# Side-chain substitutions in a minibinder against a thioesterase

The binder covered a patch of strands, along with neighbouring loops, on a thioesterase superfamily protein from Alphaproteobacteria. This surface mixed aromatic and aliphatic side chains with charged ones.

Target sequence: MTDDLLEETLLPVPDGYEQMNWSRGFGRQIGPLYERQGEGQAYSRAFRVEEHHTNGMGNCHGGMLMAFADTAFGHAVTVAHHRYWVTVRLLTDFVSAAHLGDWVEGSAEITGEEDGFITVSGKIWVGERTVMTGSGVFKALGERP

Starting minibinder, 67 residues: HFTVLQYDKWEKEMKEEHGLSDKEFNEAFYEMIEMLGIDTDDLQALNSFTYEEMKENFKNAVEEVRR

Folding the sequences together gives this model.
């Protein structure tokens, strides 16, 4: 599709988003990713669907959406608790597709906490359209500097 | 091997063994992660160590912080 190359190079990053400095490993491979801090504990993470994210039919691969959900939902722990964390469980419902060129956003809110296990409820969307909903369980580790 | 379920026990043991406050523990934990070269989005990598290796990793980080 001719849209995939033109959409990527012509669309600006929306106001308030800063590119995340992920320089190696899996994070680099799935990037670039972006983040925006809102008021209080509100935040969002985001990415532009590029060719390397797609499933060969011009839609973001479900695996990429899962990878994005992991970091986008887990970031709720960073924002709320300022701690390192690891994923224990990530459950998602794929609601609709994200298409090549879409600006995909994601966020989550804390729903519970016990013994350092933190539960969240999260959503991934394009504009007003829900792409994915989910929940996560994360184990909080040491405090971040 | 070291699991997320062992984390709280391990943290308590490390604080007691090295006589650390919470702040000192967190400084050494950060140092350990840096010394191991682990990306913060890949902390599952700690599963590659045994419980005893995790104690040794932390000891090395405490020594580095105190240097």
């Amino acid at each position: 599709m001719t849209d995939d190359l033109l959409e990527e190079t012509l669309l600006p990053v929306p106001d308030g988003y800063e590119q995340m400095n992920w320089s190696r490993g899996f994070g680099r491979q799935i990037g670039p990713l972006y983040e925006r801090q809102g008021e209080g504990q509100a935040y969002s993470r985001a990415f532009r669907v590029e060719e390397h994210h797609t499933n060969g039919m011009g839609n973001c691969h479900g695996g990429m959406l899962m990878a994005f959900a992991d970091t986008a939902f887990g970031h709720a722990v960073t924002v709320a608790h300022h701690r390192y964390w690891v994923t224990v469980r990530l459950l998602t419902d794929f609601v609709s597709a994200a298409h090549l060129g879409d600006w995909v956003e994601g966020s989550a809110e804390i729903t519970g906490e016990e013994d350092g296990f933190i539960t969240v409820s999260g959503k991934i969307w394009v504009g007003e359209r829900t792409v994915m909903t989910g929940s996560g369980v994360f184990k909080a580790l040491g405090e971040r500097p | 091997h070291f699991t997320v379920l062992q984390y709280d026990k391990w943290e308590k043991e490390m604080k007691e063994e090295h006589g650390l406050s919470d702040k000192e523990f967190n400084e050494a934990f950060y140092e350990m992660i840096e010394m191991l070269g682990i990306d913060t989005d890949d902390l599952q990598a700690l599963n590659s160590f045994t419980y005893e290796e995790m104690k040794e990793n932390f000891k090395n980080a405490v020594e580095e912080v105190r240097r």

Every structure and outcome here was predicted by computation, and none was measured. Substitutions were always made in the binder, and the starting design served as the first lead.

## Round 1

Y to N at position 7 was paired with F to H at position 29. Y7 had rested against target K139 and L141 and hydrogen-bonded to the G142 backbone, while F29 lay against target Y84, L141 and G142.

The variant ranked lower than the start and could not be placed reliably on the target. Smaller, more polar side chains probably covered target L141 poorly.

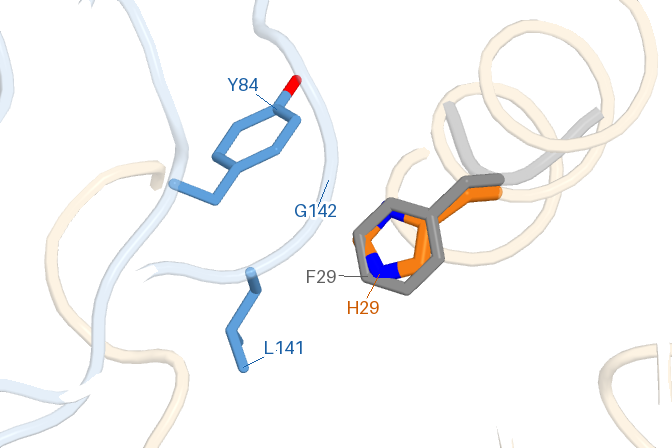
F to H at position 29 beside target Y84, L141 and G142, with the old side chain gray, the new one orange and target residues blue. Each close-up shows one of several predicted models, with close polar atoms joined by dashes; a bond that most other predictions lack is treated as absent in the text.

## Round 2

F to E at position 29 came with Y to W at position 30. F29 had covered the patch around target L141, and Y30 had touched target P145.

This pair was predicted to bind worse than the start, and its placement was uncertain. Burying a carboxylate may have been costly, though the bulkier tryptophan could also have contributed.

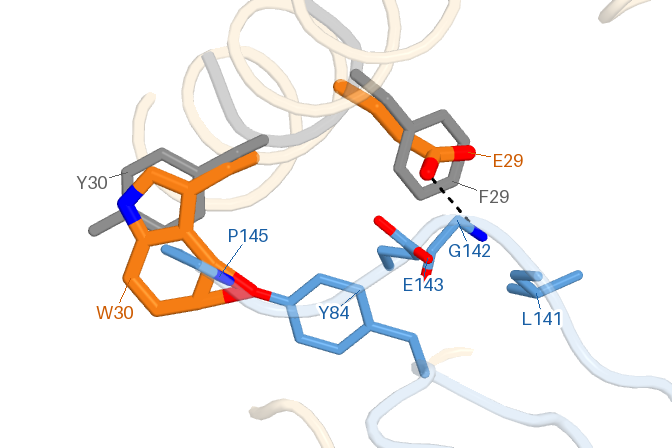
F to E at position 29 and Y to W at position 30, near target Y84, L141 and P145.

## Round 3

The substitutions were L to V at position 5, which had grazed target F117, and T to I at position 40, which had leaned on target Y84.

The design ranked worse than the start. No dependable binding geometry emerged to explain why.

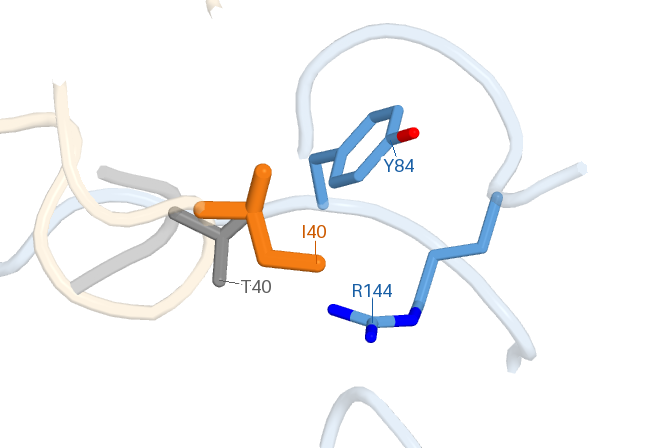
T to I at position 40, near target Y84 and R144.

## Round 4

The first helix received V to I at position 4 and D to N at position 8. V4 had contacted target V86 and K139, and D8 had formed a salt bridge with that lysine.

The ranking was essentially unchanged, so the start remained the current lead. I4 touched target V86 and V88, while N8 hydrogen-bonded to target D115 and K139. The new contacts may have roughly offset the lost ones.

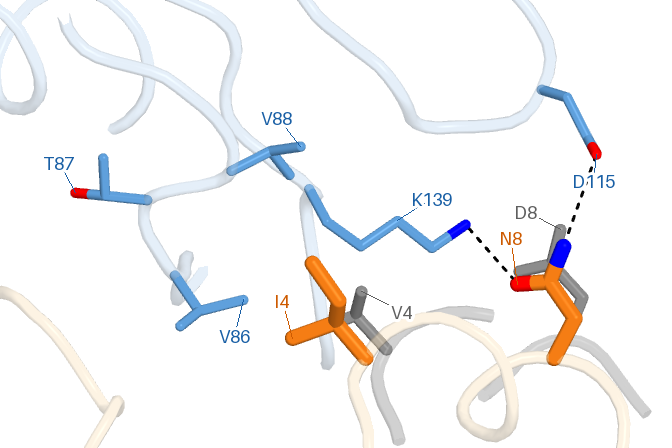
V to I at position 4 and D to N at position 8, near target V86, V88, D115 and K139.

## Round 5

L to V at position 43 shortened a third-helix residue that had sat against target Y84 and L141.

The variant was predicted to bind better and became the current lead. V43 kept both contacts and added a backbone-to-backbone hydrogen bond with target W85, while binder I33 gained contact with target Y84. The shorter side chain probably let the main chain approach the target strand.

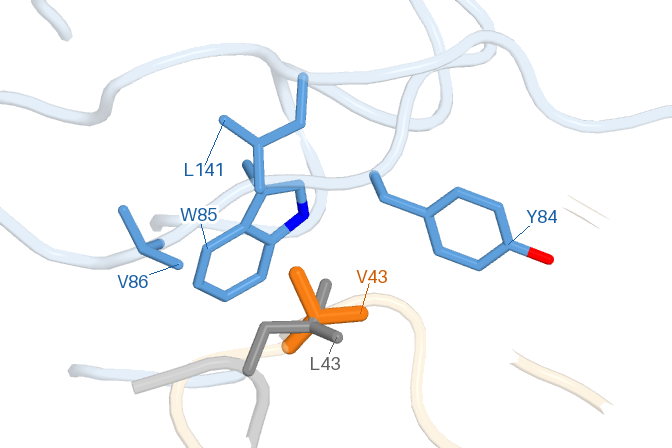
L to V at position 43, near target Y84, W85 and L141.

## Round 6

N to S at position 26 accompanied V to P at position 43. N26 had bonded to the backbone of target E143, and V43 to that of target W85.

Together they were expected to hurt binding, and no reliable arrangement was found. Proline lacks an amide hydrogen and may have disrupted the backbone pairing, while serine may have fallen short of E143.

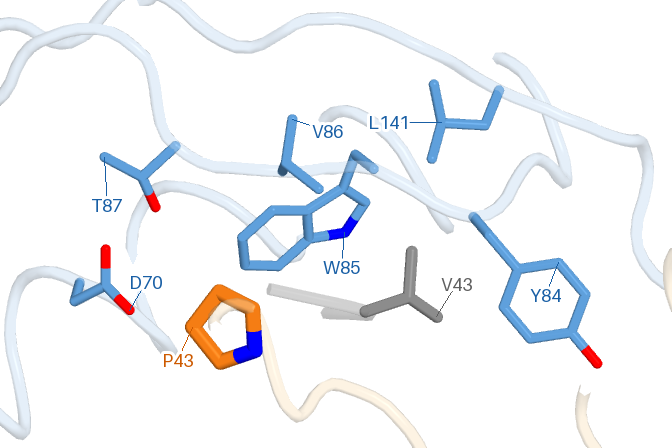
V to P at position 43, overlaid on the earlier design's pose, near target Y84, W85 and V86.

## Round 7

This round combined Y to P at position 7 with V to F at position 43. Both old residues had touched target L141, with Y7 also meeting target K139 and V43 target Y84.

The variant ranked far below the current lead, with no trustworthy placement. Proline likely distorted the first helix, and phenylalanine may have crowded the target strand.

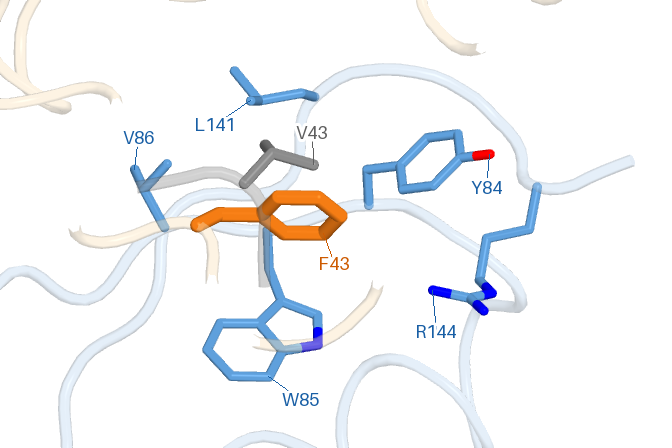
V to F at position 43, near target Y84, W85 and L141.

## Round 8

Y to H at position 30 was joined by D to E at position 39. Y30 had rested on target P145, and D39, in the binder's loop, had bonded to the target S23 backbone.

Predicted to bind far better, this design became the current lead. H30 retained P145 and hydrogen-bonded to target Y84. E39 kept the old bond, added others to target W22 and S23, and lay against target R24. Glutamate's reach and histidine's new bond could both have helped.

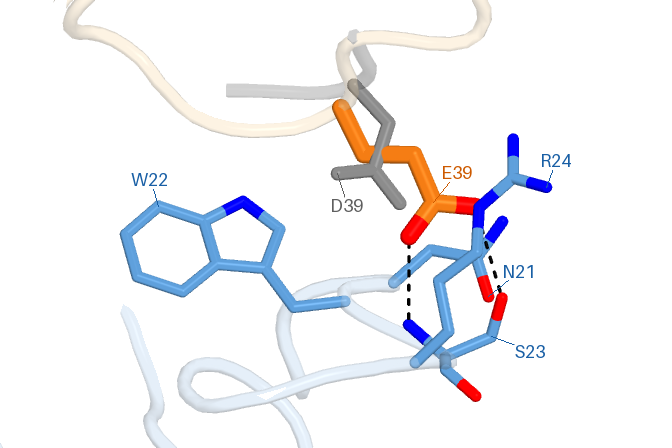
D to E at position 39, near target W22, S23 and R24.

## Round 9

D to E at position 42 was made alongside V to A at position 43. D42 had touched target W85, close to the like charge of target D70. V43 had contacted target Y84 and the W85 backbone.

The pair ranked higher and was carried forward into the current lead. E42 lay against target W22 and hydrogen-bonded to it, while A43 only brushed the strands. The longer acid probably escaped repulsion from D70, and alanine may have allowed the loop to resettle.

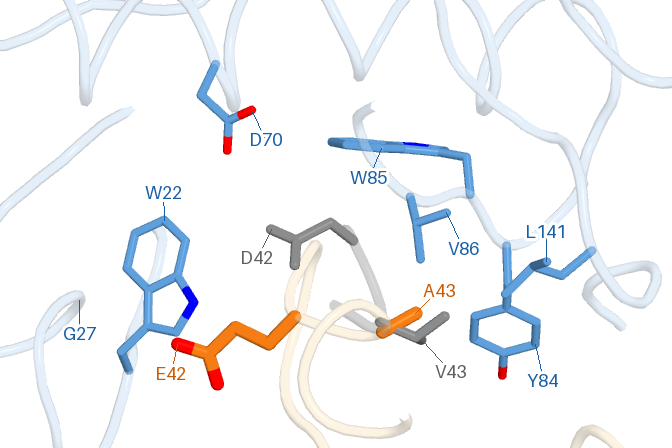
D to E at position 42 and V to A at position 43, near target W22, D70 and W85.

## Round 10

The loop took E to W at position 39 and E to N at position 42. In the current lead, both glutamates had touched target W22, and E39 also bonded to target S23 and formed a salt bridge with R24.

The substitutions were predicted to diminish binding. W39 contacted target W22 and R24 without those polar bonds, and N42 turned to target D70 and W85. Binder D41 also lost its salt bridge to target R45, so weaker charge pairing was a plausible cause.

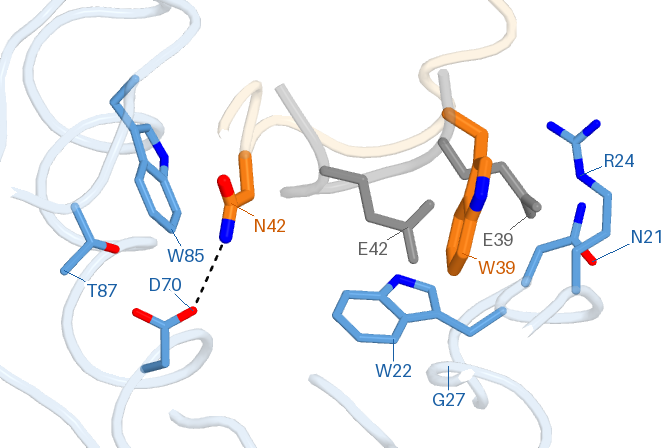
E to W at position 39 and E to N at position 42, near target W22, R24, D70 and W85.

## Round 11

E to D at position 39 was tried with T to P at position 40. E39 had engaged target W22, S23 and R24, and the T40 backbone had bonded to W22.

The result ranked far worse than the current lead. D39 held only W22, and P40 lost the backbone bond, skimming target Y84 and R144. A shorter acid and a stiffer loop probably fitted this surface poorly.

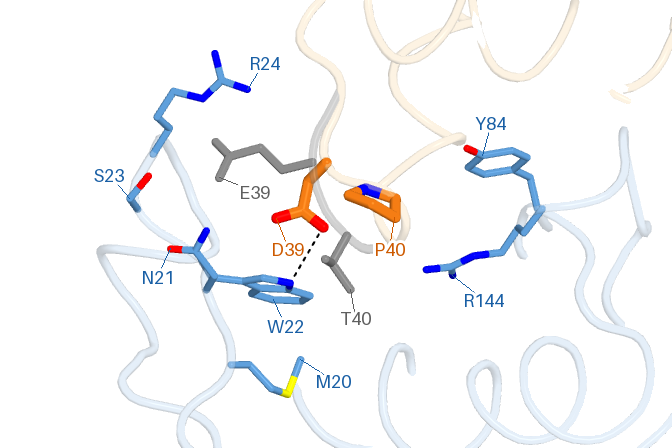
E to D at position 39 and T to P at position 40, near target W22, S23, R24 and Y84.

## Round 12

A to V at position 43 was made alone. Alanine had made only glancing contact with target W85, V86 and L141.

This variant was predicted to bind far worse. V43 regained target Y84 and the W85 backbone bond, but target W22 lost its bond to binder T40 and its packing with E42. Valine had outranked leucine, yet with E42 present, the still smaller alanine apparently let the loop sit best.

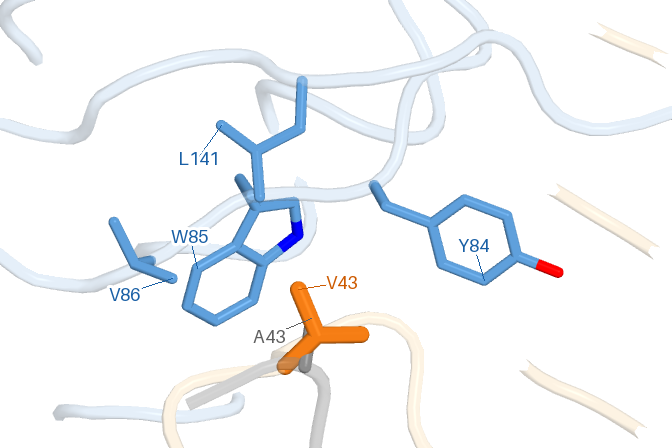
A to V at position 43, near target Y84, W85, V86 and L141.

## Round 13

E to D at position 42 shortened the acid that had rested on target W22 and bonded to it.

The design ranked lower than the current lead. D42 returned to target W85, near D70, and binder T40 lost its bond to W22. This suggested that glutamate's extra methylene served both to reach W22 and to avoid a like charge.

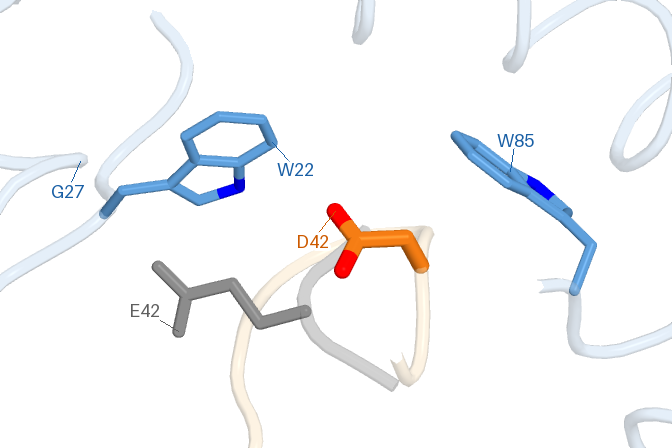
E to D at position 42, near target W22, G27 and W85.

## Round 14

E to D at position 39 was coupled with Q to D at position 44. E39 had spanned target W22 through R24, while Q44 had touched target V86 and bonded to the T87 backbone.

The combination was expected to hurt binding greatly. D39 scarcely reached the target loop, and D44 kept only V86. Both side chains seemed too short to keep their polar bonds.

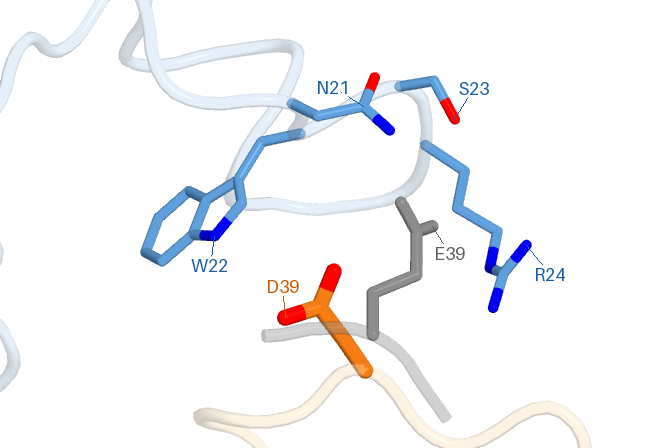
E to D at position 39, near target W22, S23 and R24.

## Round 15

H to L at position 30 came with T to S at position 40. H30 had bonded to target Y84 and touched P145, and T40 had bonded through its backbone to target W22.

Against the current lead, the variant ranked far lower. L30 met target Y84, R144 and P145, and S40 met W22, but both hydrogen bonds disappeared. Added packing apparently did not compensate.

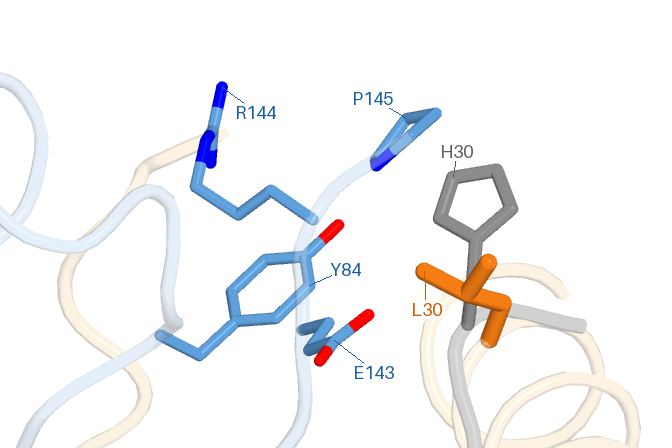
H to L at position 30, near target Y84, R144 and P145.

## Round 16

V to D at position 4 was combined with E to W at position 42. V4 had nestled against target V86 and K139, and E42 against target W22.

Binding was predicted to diminish sharply. D4 shifted to target F117, W42 lay on target Y84 and W85, and binder D41 lost target R45 and T71. Charge at a nonpolar contact and bulk in the loop were both plausible causes.

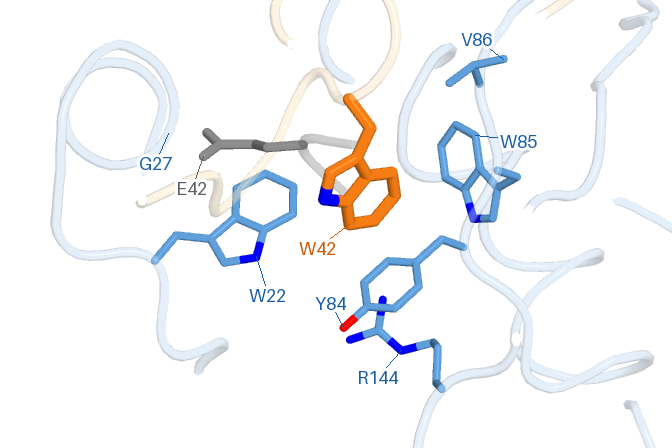
E to W at position 42, near target W22, Y84 and W85.

## Round 17

T to D at position 40 accompanied Q to D at position 44. T40 had bonded to target W22, and Q44 to the target T87 backbone.

The variant ranked worse, leaving the current lead in place. D40 kept its backbone bond and gained a salt bridge with target R144. However, D44 lost T87, and binder E39 and E42 no longer packed against W22, losses that probably outweighed the gain.

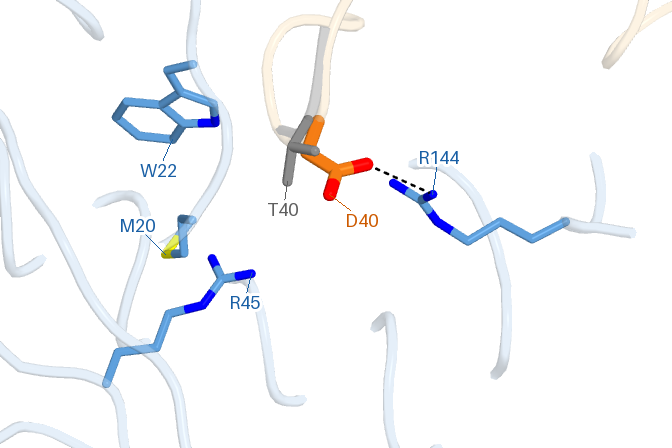
T to D at position 40, near target W22, R45 and R144.

## The overall best design

The round 9 design was the best overall and ranked far higher than the start. It carried Y to H at position 30, D to E at positions 39 and 42, and L to A at position 43.

Final sequence: HFTVLQYDKWEKEMKEEHGLSDKEFNEAFHEMIEMLGIETDEAQALNSFTYEEMKENFKNAVEEVRR

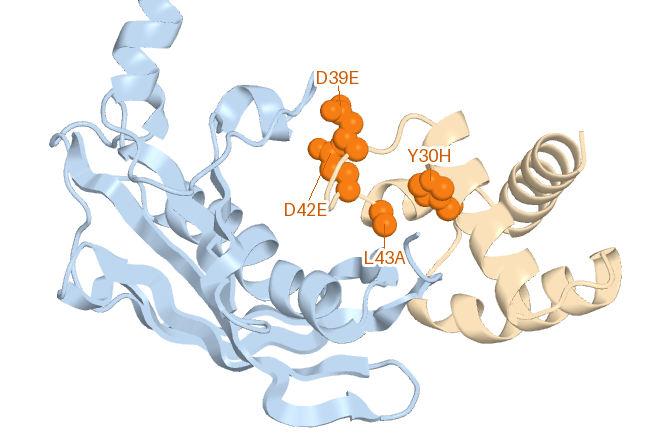
The whole final complex, with the target pale blue, the binder pale orange and side chains that differ from the start as orange spheres.

## What the predictions favored

On the target's strands, the predictions favored nonpolar and aromatic cover: binder V4 on target V86, Y7 and F29 around target L141, and I33 on target Y84. Polar contacts bordered this patch, linking binder D8, N26, H30 and Q44 to target K139, E143, Y84 and T87, respectively.

In the binder's loop, they favored long acids. E39 reached target S23 and R24, and E42 met target W22 away from D70. Between them, T40 bonded to W22 through its backbone and D41 paired with target R45. Position 43 fared best with a small side chain, even at the cost of its own contacts.

Only positions 42 and 43 were varied alone, so the other preferences were less certain. With that caveat, the predictions favored avoiding aspartate at positions 4, 39, 42 and 44, proline at 7, 40 and 43, polar replacements for Y7 and F29, and bulky aromatics at 39, 42 and 43.